# Editing a nanobody against a STAS/SEC14 domain protein

The target is a STAS/SEC14 domain-containing protein from Sphingobium phenoxybenzoativorans.

Target sequence: MISRDYSDEDGIILVTATGAWNEHDVDQHYEALRLEIAARRETGLPILLLSDVTQAKRQAPAVERRTMWQIEQTFAPGDRLAVLVTDADDKAHVRGLLGKADMAAFSSKIAAQMWLLYEGLEAPR

Starting nanobody, numbered sequentially rather than by an antibody scheme: DVQLVESGGGLVQAGGSLRVSCAASGRTSRILFIGWFRQAPGKEREFVAAIRWSGGSTYYADSVKGRFTISRDSAKNTVYLQMNSLKPEDTAVYYCAAITDRRYMDFFDKDDYDYWGQGTQVTVSS

Computed backbone of the complex, before any changes:
């Protein structure tokens, strides 16, 4: 199950994903997310998103590929995506999928939130 | 690229204070975080404190909050760990480490640090 919470006072969109899901669930999630993002683009501020997958199972490769495609269709330069995982194996796996400097994986929520809100980060190499 | 050298370790009585230093050299403009970790005999290396290189935000392990202070001398490429109210449980080799890759910014995790010093021994006698 994938849920979204838009009420964060720091402007961070919280996505919580539990268990397992399929490609339709991914598509439905990103369709809903893009509507919220469109509204937020009017503020001129970048999209900051924390994806908490600490209660999720590792997804099938096809679902992961669909997710990465959706990410590419959804986020623009300047946006930041942090993925929160449980352990080092999941962190390494997710990092292998992401590959971009404006998307990162963490096992610490404090570090993820700091990274999302961090002003003064250098441009991606 | 980045070299880190710790100094200031030694023997101190319980309840005492000690300051250890981490001198950074090389491509220090690439540093994003400096962290202190410690390793007691037979234990895994554990997080102690971290400081953001620019802007100076600080973070601490629960076991040292209120007793240890991490700081940076902005005129030097040196980070300090001031250790007060020392306990025998603080006895360890203390390592400084640096994060230089913004994709690896999980500063509580030793595996996100890509440069490490050789360590300095801190021994707290009872």

All structures and binding outcomes here are computed predictions, not measurements.

## Tyr104 to Arg and Phe107 to Leu

Q: Does the binder tolerate Tyr104 to Arg with Phe107 to Leu, both in CDR3, without losing predicted affinity?

A: No, predicted affinity falls far below that of the starting design. Binder Tyr104 lies against target Arg95, and arginine keeps that contact but brings two positive charges together. Binder Phe107 rests on target Ala111 and Met114, whereas leucine only grazes Ala111. Repulsion and poorer packing may both contribute, and neither edit is kept.

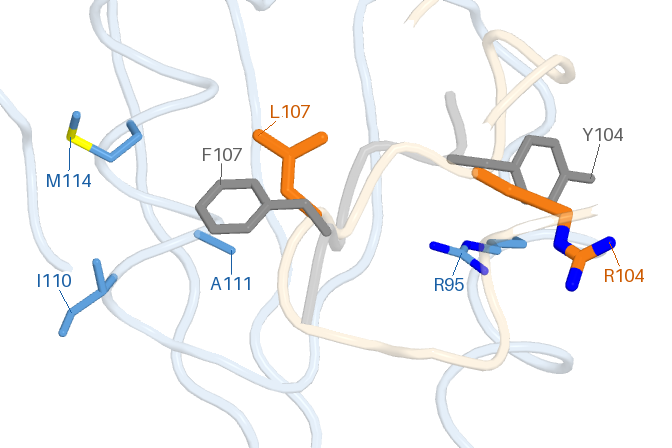
Tyr104 to Arg and Phe107 to Leu, with old side chains gray, new ones orange, and target Arg95, Ile110, Ala111 and Met114 blue. Throughout, dashed lines are the polar contacts of just the one model drawn; only those that persist from model to model count as bonds in the text.

## Arg103 to His and Asp112 to Ser

Q: Tell me plainly: does Arg103 to His with Asp112 to Ser, both in CDR3, help or harm binding?

A: The pair greatly harms predicted binding and is dropped. Binder Arg103 contacts target Lys100 and Ala101, while binder Asp112 forms salt bridges with target Lys91 and Arg95. The variant cannot be placed reliably on the target, so the lost negative charge is only a plausible cause.

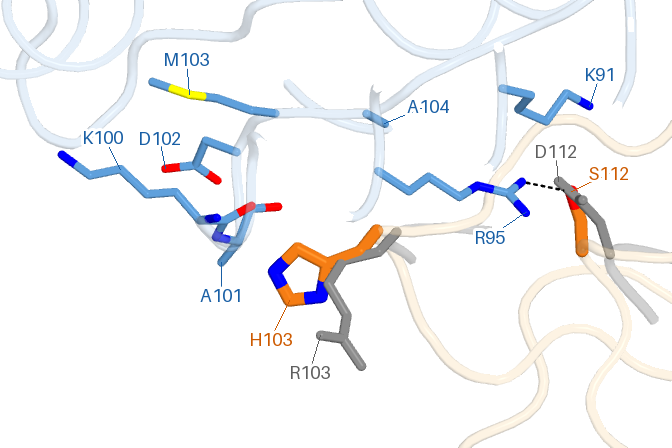
Arg103 to His and Asp112 to Ser, with target Lys91, Arg95, Lys100 and Ala101.

## Met105 to Trp and Asp109 to Phe

Q: Which binds more tightly, the CDR3 variant with Met105 to Trp and Asp109 to Phe, or the best design so far?

A: The best design so far, still the starting one, is predicted to bind far more tightly. Its Met105 sits against target Phe106 and Trp115, and its Asp109 pairs with target Lys91. The variant has no dependable bound arrangement. Tryptophan may be too bulky, and phenylalanine cannot form a salt bridge.

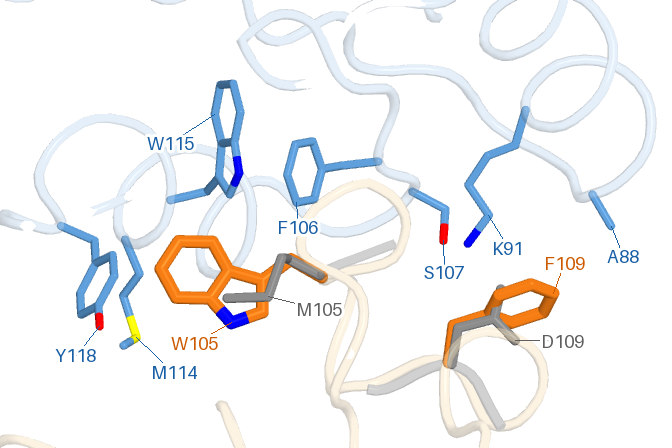
Met105 to Trp and Asp109 to Phe, with target Lys91, Phe106 and Trp115.

## Arg52 to Met

Q: Is Arg52 to Met, in CDR2, tolerated without loss of affinity?

A: Yes, and predicted affinity even improves, so the edit is carried forward. Binder Arg52 touches target Tyr118 and hydrogen-bonds to it and to the backbone of target Glu119. Methionine gives up those bonds but packs against both Met114 and Tyr118 of the target, and binder Met105 gains contact with target Leu121. This patch appears to suit a nonpolar side chain better than a charged one.

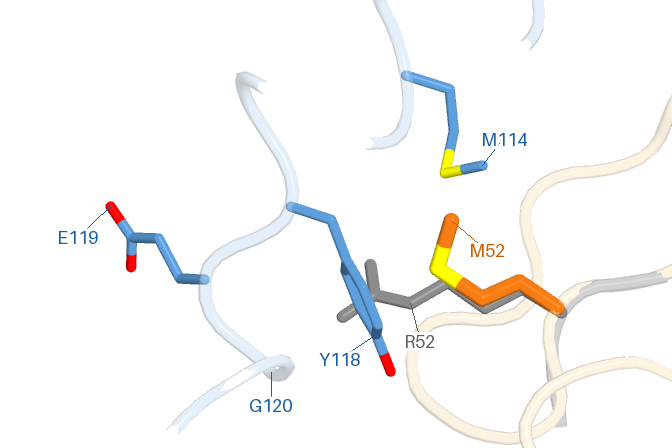
Arg52 to Met, with target Met114, Tyr118 and Glu119.

## Asp112 to Ser

Q: Does Asp112 to Ser on its own help or harm binding?

A: It harms predicted binding severely, and aspartate stays. Serine cannot make the salt bridges to target Lys91 and Arg95, and no convincing complex emerges. Because the edit comes alone, it points to the importance of an acid facing these basic helix residues.

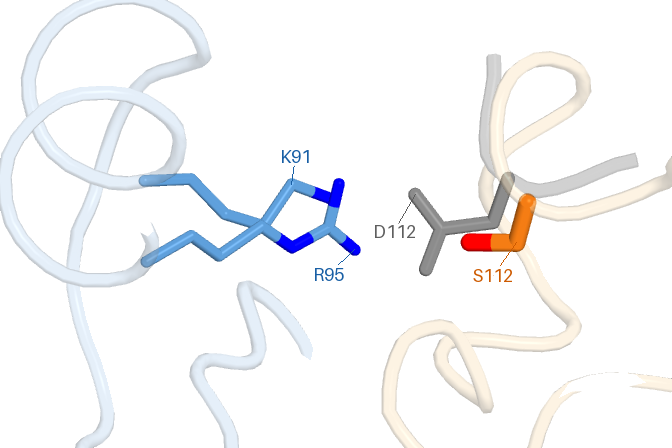
Asp112 to Ser, with target Lys91 and Arg95.

## Arg103 to Ser and Phe107 to Tyr

Q: Compare the Arg103 to Ser and Phe107 to Tyr variant with the best design so far: which binds more tightly?

A: The best design so far does, by a wide predicted margin. Binder position 103 trades packing against target Ala101 for a hydrogen bond to the backbone of target Lys100. Binder Tyr107 still meets target Ala111 and Met114, but binder Tyr59 and Phe108 both lose target Ile110. The added hydroxyl may disturb this nonpolar patch, though the two edits cannot be separated.

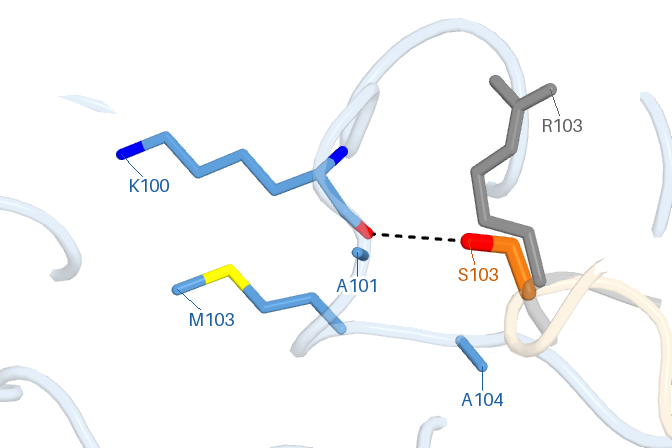
Arg103 to Ser, with target Lys100 and Ala101.

## Phe33 to Leu and Asp106 to Tyr

Q: Can the binder take Phe33 to Leu in CDR1 and Asp106 to Tyr in CDR3 without losing affinity?

A: No, predicted affinity drops sharply, and both edits are discarded. Binder Phe33 leans on target Met114. Binder Asp106 forms a salt bridge with target Lys91, touches target Phe106, and hydrogen-bonds to target Ser107 and the backbone of Ser107 and Ser108. Tyrosine is unlikely to reproduce that network, although the variant's placement is too uncertain to show its contacts.

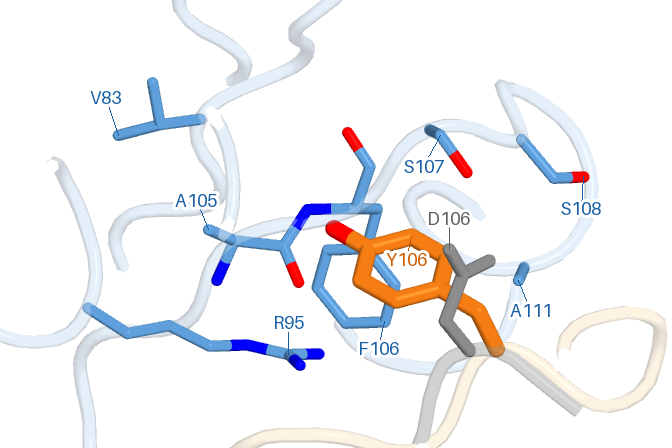
Asp106 to Tyr, laid onto the earlier design's pose, with target Phe106, Ser107 and Ser108.

## Tyr59 to Arg and Phe108 to Tyr

Q: Put plainly, does Tyr59 to Arg in CDR2 with Phe108 to Tyr in CDR3 help or harm?

A: The pair harms predicted binding greatly and is not kept. Binder position 59 retains target Ile110 and adds Met114, while binder position 108 retains target Ser108 and Ile110. These contacts do not explain the loss, though both edits bring more polar groups near a hydrophobic surface.

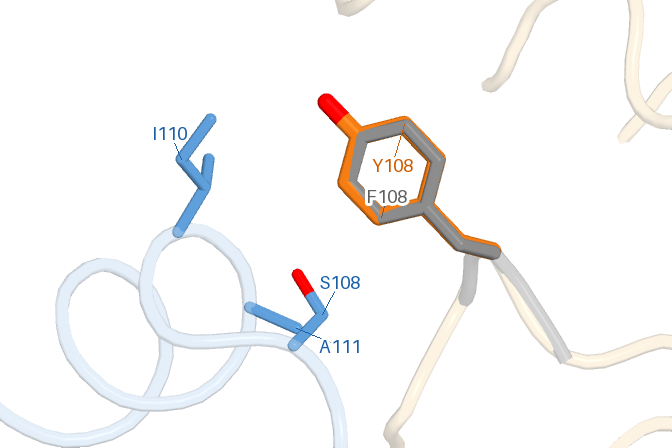
Phe108 to Tyr, with target Ser108, Ile110 and Ala111.

## Leu32 to Tyr and Phe108 to Pro

Q: Which binds more tightly, the variant with Leu32 to Tyr in CDR1 and Phe108 to Pro, or the best design so far?

A: The variant is predicted to, and both edits are carried forward. Binder Leu32 has no lasting target contact, whereas tyrosine reaches target Tyr118 and Leu121 and hydrogen-bonds to the latter's backbone. Binder Pro108 keeps target Ser108 but releases Ile110, and binder Met105 gains target Met114. Tyrosine's longer reach may help, and proline may steady CDR3, but neither can be credited alone.

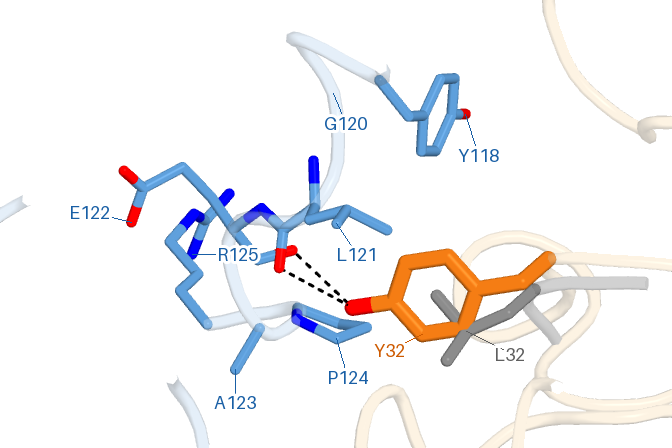
Leu32 to Tyr, with target Tyr118, Leu121 and Glu122.

## Arg102 to Phe and Lys110 to Pro

Q: Are Arg102 to Phe and Lys110 to Pro, both in CDR3, tolerated without loss of affinity?

A: Yes, predicted affinity even rises, making this the best design so far. Binder Arg102 contacts target Ala101 and Leu121, with a hydrogen bond to the latter's backbone. Phenylalanine instead lies against target Arg80, Trp115 and Tyr118, preserving the hydrogen bond from the binder's backbone to Trp115. Binder Tyr32 and Met105 lose their packing against target Leu121.

The ring may suit its aromatic neighbours. Binder position 110 makes no stable target contact before or after, so any contribution from proline is probably indirect.

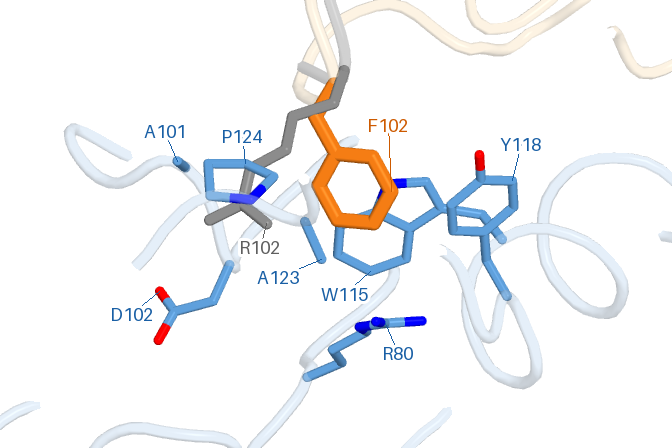
Arg102 to Phe, with target Arg80, Trp115 and Tyr118.

## Phe102 to Ile

Q: Tell me plainly whether Phe102 to Ile helps or harms binding.

A: It harms predicted binding, so phenylalanine stays. Isoleucine keeps the backbone hydrogen bond and the contact with target Tyr118, but packs against target Ala101 and Leu121 in place of Arg80 and Trp115. Hydrophobicity alone seems insufficient here, and a flat ring probably fits those flat side chains better than a branched group does.

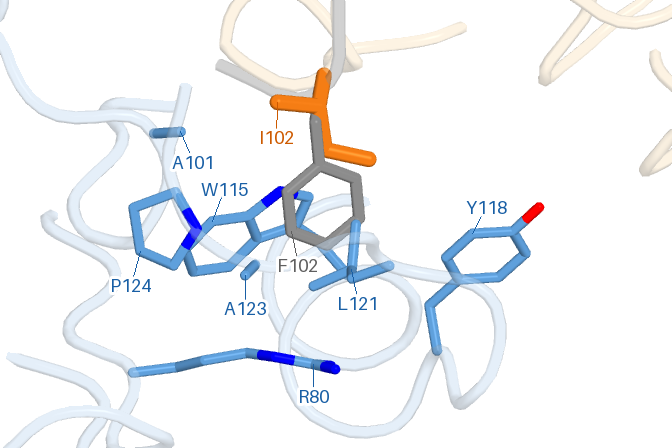
Phe102 to Ile, with target Arg80, Ala101, Trp115, Tyr118 and Leu121.

## Asp106 to Ser

Q: Compare the Asp106 to Ser variant with the best design so far: which binds more tightly?

A: The best design so far is expected to bind much more tightly. Its Asp106 joins a salt bridge with target Lys91 to hydrogen bonds with target Ser107 and Ser108, and the variant finds no trustworthy position on the target. Serine is too small for crowding to be likely, which suggests that the carboxylate itself matters.

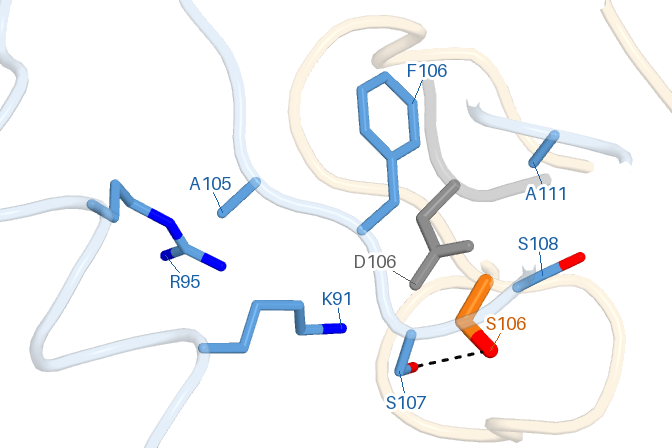
Asp106 to Ser, with target Lys91, Phe106, Ser107 and Ser108.

## Phe102 to Arg and Arg103 to Gln

Q: Is Phe102 to Arg with Arg103 to Gln tolerated without loss of affinity?

A: No, predicted affinity declines, and the pair is dropped. Binder Arg102 leaves the ring's packing partners for target Ala101, Leu121 and Glu122, hydrogen-bonding to the Ala101 backbone. Binder Gln103 keeps target Lys100 and Ala101 and adds a hydrogen bond to the Lys100 backbone, while binder Met105 regains target Leu121. These gains apparently do not repay what the edits remove.

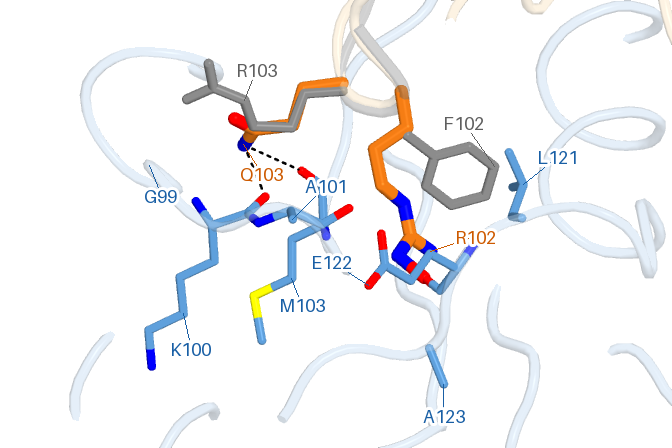
Phe102 to Arg and Arg103 to Gln, with target Lys100, Ala101, Leu121 and Glu122.

## Tyr104 to Leu and Pro108 to Ser

Q: Does Tyr104 to Leu with Pro108 to Ser help or harm binding?

A: The predicted harm is large, and neither edit is kept. Binder Leu104 still meets target Arg95, while the binder's new serine only brushes target Ser108, where proline sits snugly. Losing an aromatic face against arginine, loosening the loop, or both could be responsible.

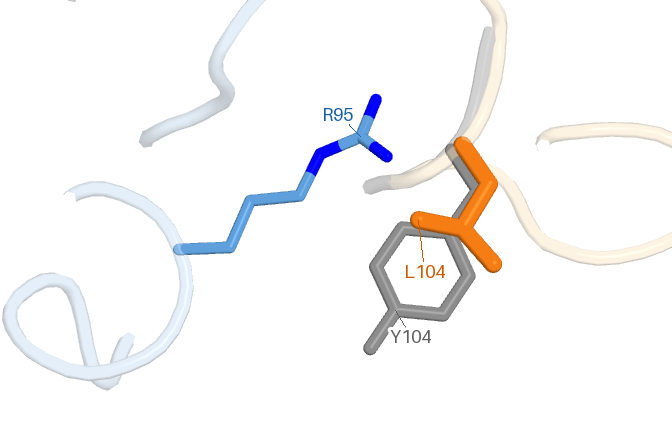
Tyr104 to Leu, with target Arg95.

## Phe102 to Arg and Pro108 to Phe

Q: Which binds more tightly, the variant with Phe102 to Arg and Pro108 to Phe, or the best design so far?

A: The prediction strongly favors the best design so far. Both edits restore starting residues, and binder Phe108 recovers target Ile110. Binder Arg102 exchanges the ring's packing for contact with target Ala101 and a salt bridge with target Asp102, but sits near the positive charge of target Arg80. Lost packing, repulsion and altered loop shape are all possible causes.

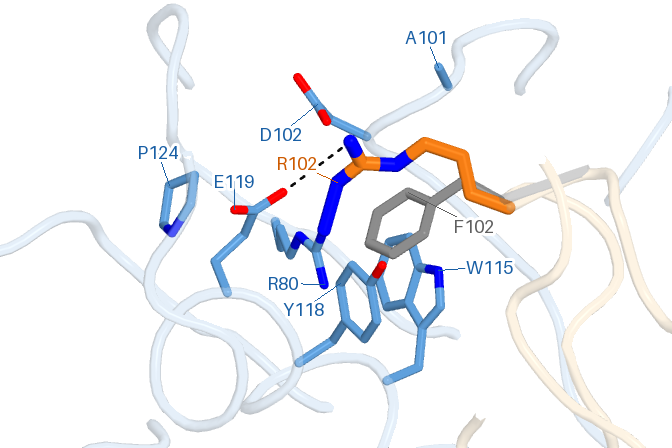
Phe102 to Arg, with target Arg80, Ala101, Asp102 and Trp115.

## Tyr32 to Met

Q: Is Tyr32 to Met tolerated without loss of affinity?

A: Yes, predicted affinity is about unchanged, and with no clear gain tyrosine stays. Binder Tyr32 by now contacts only target Tyr118, while methionine touches target Glu122 instead. The position seems able to exchange one modest contact for another.

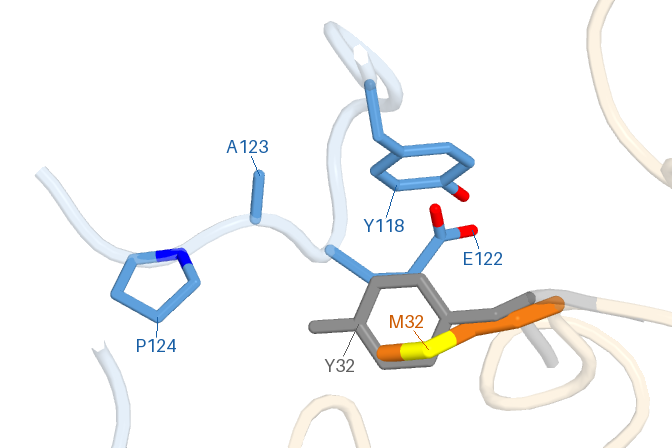
Tyr32 to Met, with target Tyr118 and Glu122.

## Phe102 to Lys and Arg103 to Gln

Q: Put plainly, does Phe102 to Lys with Arg103 to Gln help or harm?

A: The pair harms predicted binding and is not kept. Binder Lys102 retains its backbone hydrogen bond to target Trp115 but none of the ring's packing. Binder Gln103 stays against target Ala101 and swaps packing on target Lys100 for a hydrogen bond to its backbone. Loss of the ring is a likely contributor, as with isoleucine, although glutamine is never tested alone.

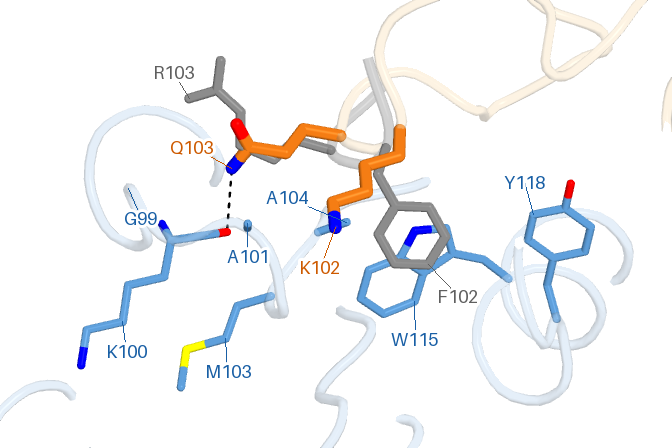
Phe102 to Lys and Arg103 to Gln, with target Lys100, Ala101, Trp115 and Tyr118.

## Leu32 to Tyr, Arg52 to Met, Arg102 to Phe, Phe108 to Pro and Lys110 to Pro

The best design overall carries these five edits. It is predicted to bind far better than the starting design, with a confidently modelled interface.

Final sequence: DVQLVESGGGLVQAGGSLRVSCAASGRTSRIYFIGWFRQAPGKEREFVAAIMWSGGSTYYADSVKGRFTISRDSAKNTVYLQMNSLKPEDTAVYYCAAITDFRYMDFPDPDDYDYWGQGTQVTVSS

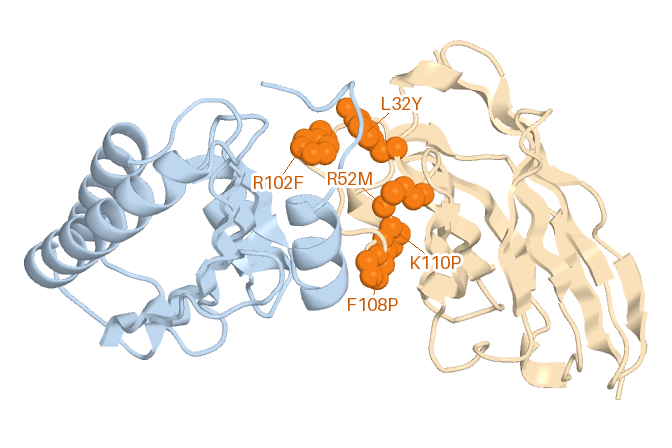
The whole final complex, with the target pale blue, the binder pale orange and the side chains that differ from the start as orange spheres.

Against this target, the predictions favor acidic CDR3 residues facing target Lys91 and Arg95. Binder Asp106 and Asp112 have the clearest support, since replacing either alone with serine is very costly. Binder Asp109 joins the same network but is edited only in a pair.

They also favor nonpolar packing along the target's helix from Ile110 to Trp115 and on nearby Tyr118. Single edits support methionine at binder position 52 and an aromatic ring at 102. Binder Phe33, Tyr59, Met105 and Phe107 share this surface, while binder Tyr104 covers target Arg95 and binder Arg103 meets a target loop. Evidence for these, and for the binder's prolines at 108 and 110, comes only from paired edits. Binder position 32 accepts tyrosine or methionine.

The predictions argue against removing the aspartates or the ring at binder position 102 and, less certainly, against positive charges beside target Arg80 or Arg95 and added polarity near target Ile110. At binder positions 52 and 102, they favor well-fitted packing over extra side-chain hydrogen bonds.